Fitting a nanobody to a MarR-family regulator

A site that mixes greasy and charged groups asks two things of a binder: to cover the nonpolar surface closely, and to repay polar groups for the water they lose. The target here, a DNA-binding transcriptional regulator of the MarR family from Actinomycetes, posed this problem with helices rich in leucine and alanine beside strands bearing arginine, glutamate and serine.

Target sequence: MSTGRGELEAAAFAEIPQFVSATTLFQNAVADQLGVPVNDLHCLNLVSSGQAVTPTQLAECMGMTTGAVTKMLDRMQEQRLIRREHDPGDRRRVIISQLPDRLAELAELYRPMAAFLQERLAACTVDQLRFIADFAGTARDVALDQAALLRRNGKAHATRRAAAEKRERM

Starting binder, a 116-residue nanobody: EVQLQASGGGLVQAGGSLRLSCAASRSISGMIMLGWYRQAPGKQRELVASIAKFGSLYYPDSVKGRFAISRDNAENTVYLQMNSLKPEDTAVYYCNTIGPFYNRFWGQGTQVTVSS

Predicted starting complex, target first:
Amino acid sequence: MSTGRGELEAAAFAEIPQFVSATTLFQNAVADQLGVPVNDLHCLNLVSSGQAVTPTQLAECMGMTTGAVTKMLDRMQEQRLIRREHDPGDRRRVIISQLPDRLAELAELYRPMAAFLQERLAACTVDQLRFIADFAGTARDVALDQAALLRRNGKAHATRRAAAEKRERM
Amino acid sequence: EVQLQASGGGLVQAGGSLRLSCAASRSISGMIMLGWYRQAPGKQRELVASIAKFGSLYYPDSVKGRFAISRDNAENTVYLQMNSLKPEDTAVYYCNTIGPFYNRFWGQGTQVTVSS
Repeated sequence: MSTGRGELEAAAFAEIPQFVSATTLFQNAVADQLGVPVNDLHCLNLVSSGQAVTPTQLAECMGMTTGAVTKMLDRMQEQRLIRREHDPGDRRRVIISQLPDRLAELAELYRPMAAFLQERLAACTVDQLRFIADFAGTARDVALDQAALLRRNGKAHATRRAAAEKRERM
Repeated sequence: EVQLQASGGGLVQAGGSLRLSCAASRSISGMIMLGWYRQAPGKQRELVASIAKFGSLYYPDSVKGRFAISRDNAENTVYLQMNSLKPEDTAVYYCNTIGPFYNRFWGQGTQVTVSS
């Protein structure tokens, strides 16, 4: 075998989906311990990083209706996870930001995973660090884009099916 | 571990200005949030400014329009520009960073005293 490239590619391809699945199970457990639905935790992650900061951006990122986002934000505000405020530049625009009240709970829940990652990254070379950061960022962006495409395609398909069913009944 | 060193505090007359600096020992570009807190004697520590990784800003009403947070990723430094200072702004000011796993790092405080 010349370099083992094929074996390494196969291993990476096999391990990445399992890693994603395991982190999903971990996020569910974090949400359970925090006492919130897992979607509230996803919303908090988007808001805290600033990836999505308006109800419209959240609706798009999370594949939710504006009504569902409003209900989610109402619950999260009551649980002291987020706040709403008007954009100083446009009073009709609402900005969502994270509250610090429950950060210690979150940090404690994530502490073992954060410590593991810090230890592993400390052992990496500069080139390995560059690759890991670049891959993770690209994969995140691709995953968000593909999720949005699936939701658009799913809505179009459901609309066509409903129209076809209506015609069949008539 | 991130070490944070806040500076720029001091005594100032009401209506004056101060600029606080917080130098970080490591890159701040990966932090999800950077912030300034203050604690007056006998009071709880309160957030006075924050800036998220992707630029979202927050200020409580007590300082909105008077305080401005900014960051310089190249210098690993966070700033707080404080204008139109009032005696009520007298406090120890702390900078803070929050990592992607919500882990927090605090700086040493710097005293700001506003006299009439």

All structures were computer models, and all effects on binding were predicted from them rather than measured. Each variant was compared with the parent sequence, meaning the best design up to that point. Numbering runs sequentially along each chain, and residues belong to the binder unless identified as the target's.

At the start, the binding loop CDR3 laid F101 and Y102 against the target's helices. CDR1 contributed I32, while CDR2 placed F54 near target S49 and Y58 against the strands.

1. Following Y58→W + F101→Q, the complex showed impaired predicted binding. F101 had rested against target Y110, A114 and L117, whereas glutamine found no steady partner. Position 58 left target R83 and E85 for target P100 as the binder shifted. Uncovering a nonpolar patch was a plausible cost, but the effects of the two edits could not be separated.

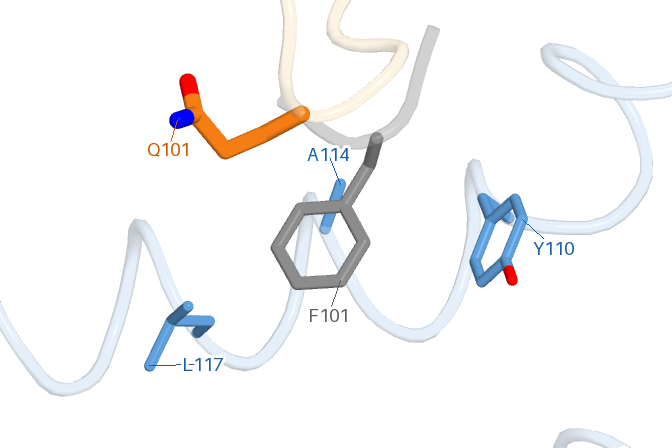
F101→Q beside target Y110, A114 and L117, with the old side chain gray, the new one orange and target residues blue. In every panel, a dashed line is a polar contact in that particular model; the discussion ignores those that don't recur across predictions.

2. In the presence of F54→N, modelled binding appeared essentially unaffected, and the parent sequence was kept. F54 had lain along target S49, G50 and Q51, with a hydrogen bond between its backbone and that of target S49. In a shifted pose, asparagine touched target V53 and hydrogen-bonded to the backbone of target I96. The new contacts seemed to offset the old, suggesting that this position did not require a ring.

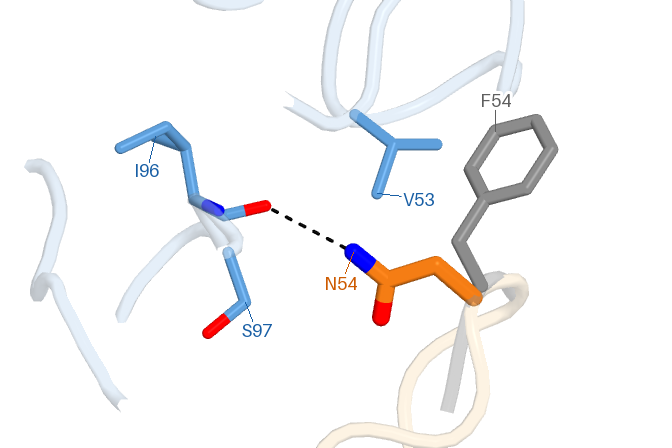
F54→N near target V53, I96 and S97, with the old binder laid onto the new pose.

3. The predicted verdict on F101→I + Y102→S + R104→F was strongly detrimental. Y102 had hydrogen-bonded to target N45 while nestling among target L103, L106, A107 and Y110. F101 had covered the adjoining patch, and R104 had leaned on target L103. The variant could not be placed reliably, so its contacts were unknown, and this comparison alone could not apportion the loss.

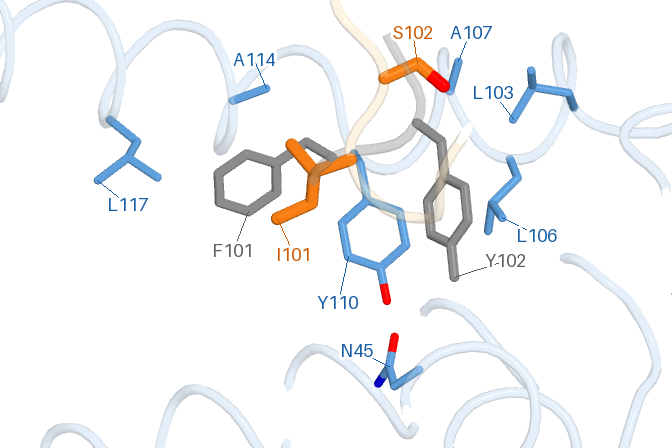
Y102→S and F101→I with target N45, L103, L106, A107, Y110, A114 and L117.

4. The F54→W + Y59→R + Y102→L variant was predicted to be a far weaker binder than the parent sequence. No dependable binding geometry emerged. Leucine kept position 102 hydrophobic but lacked tyrosine's flat ring and any side-chain group able to bond to target N45. That may have mattered, although the larger ring at 54, or the charge replacing the previously unengaged Y59, could also have contributed.

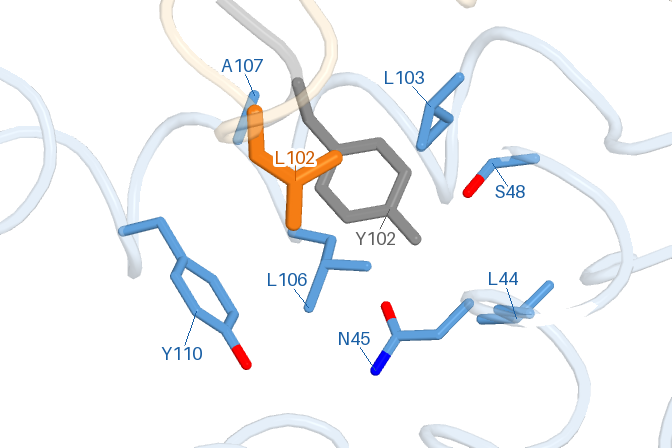
Y102→L among target N45, L103, L106, A107 and Y110.

5. The binder was modified through I98→Y + Y102→L + N103→M, and its computed affinity fell sharply. In the parent sequence, I98 and Y102 both pressed on target L103, while N103 only grazed target A107. The variant had no trustworthy pose. Losing Y102 was again a suspect, but added bulk at 98 or the edit at 103 could not be excluded.

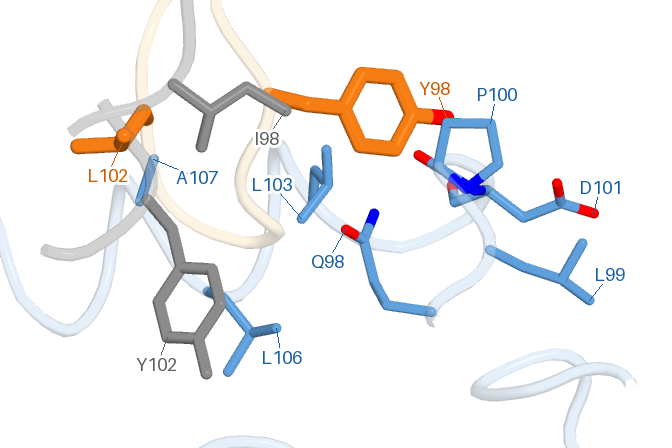
Y102→L and I98→Y near target P100, L103, L106 and A107, with the variant laid onto the earlier pose.

6. The effect of N103→Y was to reduce predicted engagement of the target. Where asparagine had brushed target A107, tyrosine lay against target A114, and K53 gained contact with target S49. These contacts did not explain the decline, a reminder that touching more of a target need not improve a design.

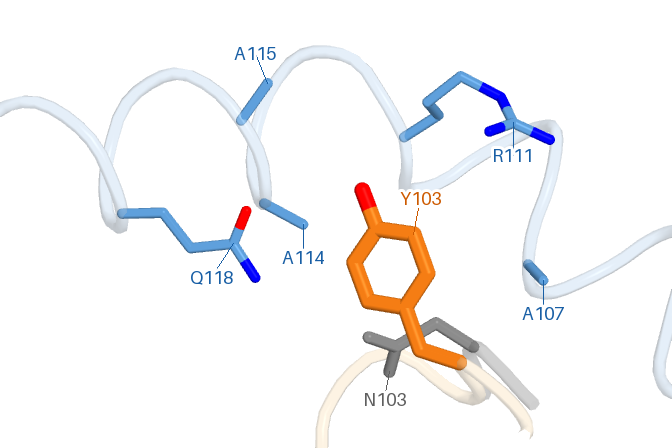
N103→Y near target A107, R111, A114 and Q118.

7. Following Y102→S, the complex showed severely impaired binding in the prediction. This edit isolated the tyrosine's importance, although the variant's own contacts could not be established. Serine kept a hydroxyl but was presumably too small to fill the space among target L103, L106, A107 and Y110 or to reach target N45 in the same way.

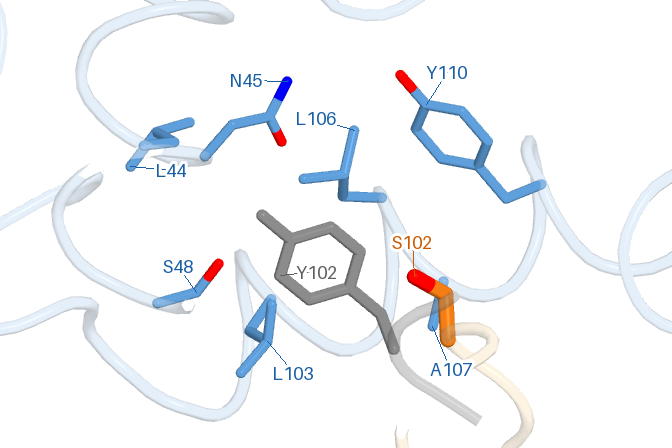
Y102→S among target N45, L103, L106, A107 and Y110.

8. In the presence of F101→N, computed binding appeared greatly diminished. The parent's ring had covered target Y110, A114 and L117, and without it no reliable complex was obtained. A small amide is costly to strip of water and offers little nonpolar surface, which probably made it a poor match for this patch.

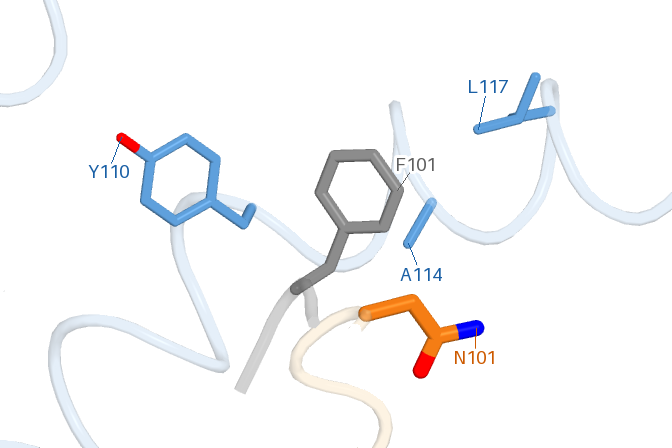
F101→N facing target Y110, A114 and L117.

9. For K53→P, the predicted verdict was inconsequential, and the edit was not retained. Lysine had sat near the like charge of target R140. Proline, in a different pose altogether, lay against target A114 and A115 and made a backbone hydrogen bond to target R111. Removing a possible repulsion brought no net gain, though the rearrangement made this a poor test of charge alone.

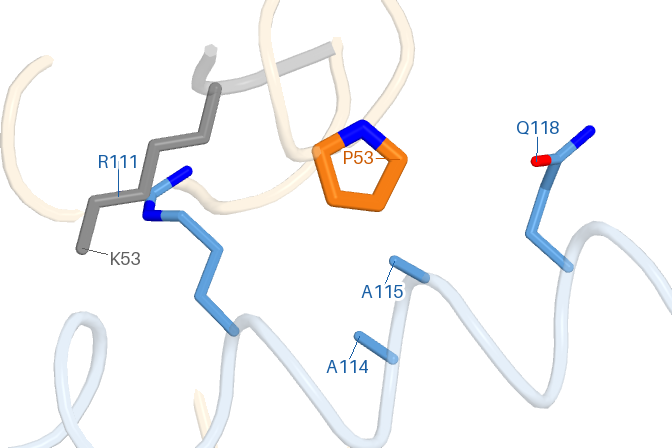
K53→P near target R111, A114 and A115, with the old binder laid onto the new pose.

10. The A52→R + F54→Y + S56→N variant was about equal to the parent sequence in expected binding and was set aside. A52 and S56 had scarcely reached the target. After a shift, R52 hydrogen-bonded to the backbone of target Q98 and N56 to target E85, while Y54 stayed against target S49 and G50 without the former backbone bond. The new bonds may only have repaid that loss and the cost of displacing water.

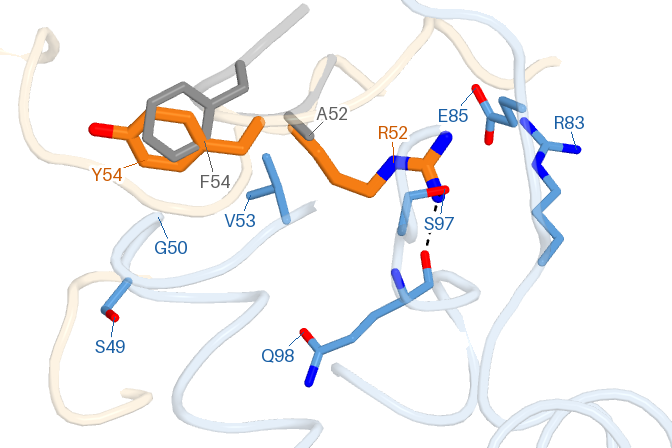
F54→Y and A52→R near target S49, G50 and Q98, with the old binder laid onto the new pose.

11. With the binder modified through F54→L + Y59→K + N103→F, predicted affinity fell. The pose shifted, L54 met target G50 and V53, and position 59 remained unengaged. F103 reached target A114 and Q118, and S56 gained hydrogen bonds to target E85 and S97. The contacts gave no clear cause, though the result echoed variant 6, which also put a ring at 103.

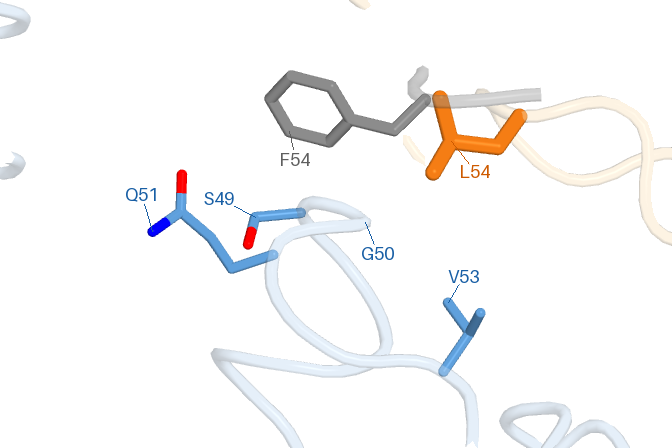
F54→L beside target S49, G50, Q51 and V53.

12. Modelled engagement with F101→H was reduced relative to the parent sequence. The variant's placement was uncertain, but the penalty was smaller than with asparagine. Histidine is aromatic yet smaller and more polar than phenylalanine, so target Y110, A114 and L117 seemed to favor nonpolar surface over a ring as such.

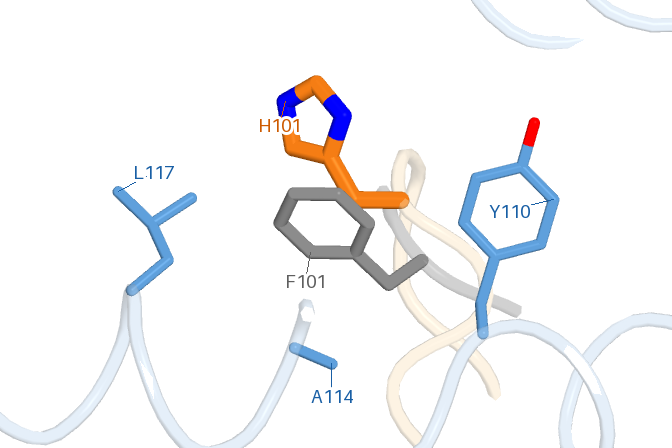
F101→H facing target Y110, A114 and L117.

13. Following Y58→G + Y102→A, the complex showed much poorer predicted binding. Glycine removed the side chain that had met target R83 and E85, and alanine left only a methyl group where tyrosine had sat among the helices. No credible pose resulted. Given variant 7, truncating Y102 could have sufficed, so little could be concluded about position 58.

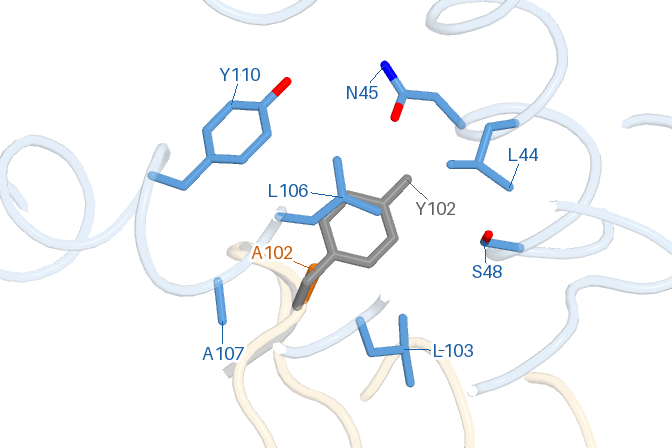
Y102→A near target N45, L103, L106 and Y110, with the variant laid onto the earlier pose.

14. In the presence of Y59→W + F101→T, modelled binding appeared greatly diminished. New contacts could not be assigned. Because Y59 had lacked a steady partner, the likelier cause was replacing the cover over target Y110, A114 and L117 with small, polar threonine, though neither edit was tested alone.

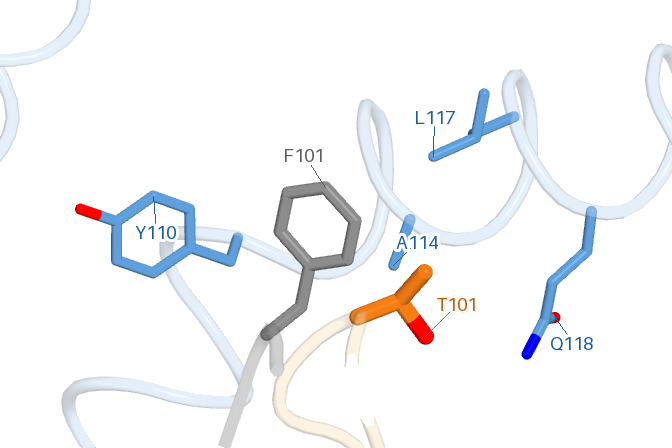
F101→T near target Y110, A114 and L117, with the variant laid onto the earlier pose.

15. The computed verdict on I32→H + F101→V was detrimental. I32 had touched target S48 and S49, and the variant gave no firm geometry for comparison. Valine was nonpolar but perhaps too short to replace F101 on the helical patch. Histidine at 32 might equally have been responsible.

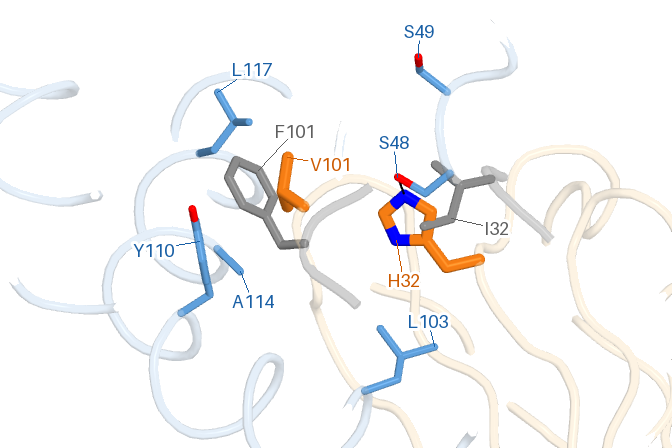
F101→V and I32→H with target S48, S49, Y110, A114 and L117.

16. The S56→T + F101→I variant was predicted to be a stronger binder, and it became the parent sequence. S56 had only skimmed target V53 and I95, whereas threonine lay against target R83 and hydrogen-bonded to target S97. I101 gave up target Y110 but still covered target A114 and L117. The binder shifted, bringing I32 onto target L103 and M33 onto target P100 and L103, while Y58 left target R83. Neither edit could be credited alone. Still, isoleucine was tolerated here, consistent with Y102→S having driven the loss in variant 3.

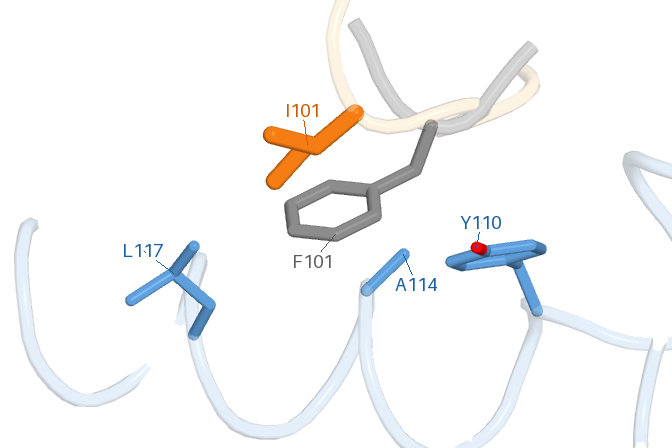
F101→I facing target Y110, A114 and L117.

17. The new parent sequence was modified through Y58→E, and its predicted affinity rose, so the edit was carried forward. Tyrosine had by now been resting on target P100. Glutamate kept that contact, added target L99 and formed a salt bridge with target R83. Pairing opposite charges at the edge of the strands was the likely source of the gain.

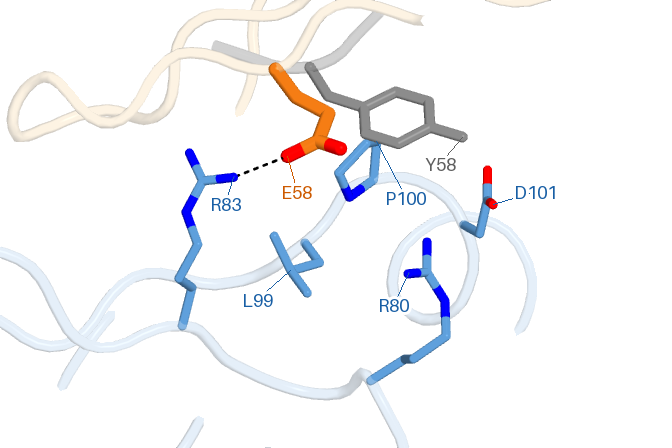
Y58→E near target R83, L99 and P100.

18. The effect of A52→M + F54→N + T56→S was improved computed engagement, and all three edits were kept. Alanine had hardly reached target Q98, whereas methionine covered target P100 and L103. Position 54 traded contact with target S49, G50 and V53 for hydrogen bonds to target S97 and the backbone of target I96. In the parent sequence T56 had bonded to target E85 and S97, and serine kept those bonds while adding target R83. Since F54→N had been neutral earlier and S56 restored the starting residue, the gain may have come from methionine or from the combination in its new setting.

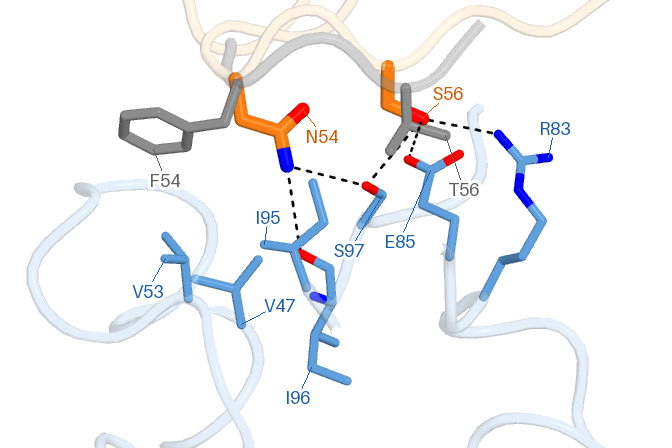
F54→N and T56→S near target R83, E85, I96 and S97.

Variant 18 was the best design overall, with a confidently modelled interface and far better predicted binding than the start. Its net edits were A52→M + F54→N + Y58→E + F101→I.

Final sequence: EVQLQASGGGLVQAGGSLRLSCAASRSISGMIMLGWYRQAPGKQRELVASIMKNGSLEYPDSVKGRFAISRDNAENTVYLQMNSLKPEDTAVYYCNTIGPIYNRFWGQGTQVTVSS

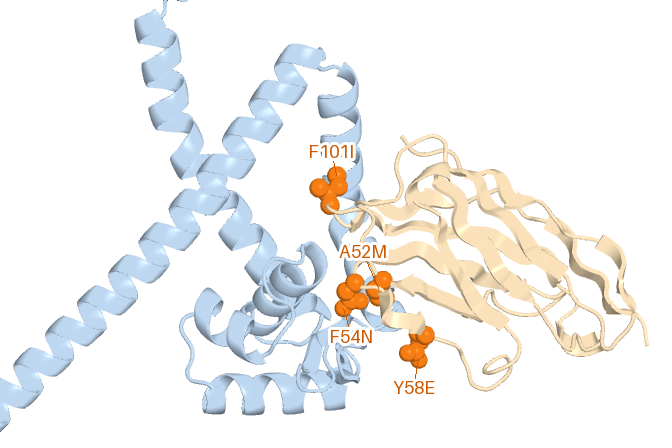
The final complex, with the target pale blue, the binder pale orange and side chains that differ from the start as orange spheres.

On the helices, the predictions favored tyrosine at 102, bonded to target N45 and enclosed by target L103, L106, A107 and Y110. Every variant that replaced it fared far worse. Position 101 suited a sizeable nonpolar side chain, phenylalanine or isoleucine, over target A114 and L117. In the best design, the hydrophobic I32, M33, L47, M52 and I98 gathered around target P100 and L103.

On the strands, the predictions favored polar partners: glutamate at 58 opposite target R83, a small hydroxyl side chain at 56 and, in that company, asparagine at 54 facing target I96 and S97. They argued against shortening Y102, putting polar side chains at 101 or adding aromatic rings at 103.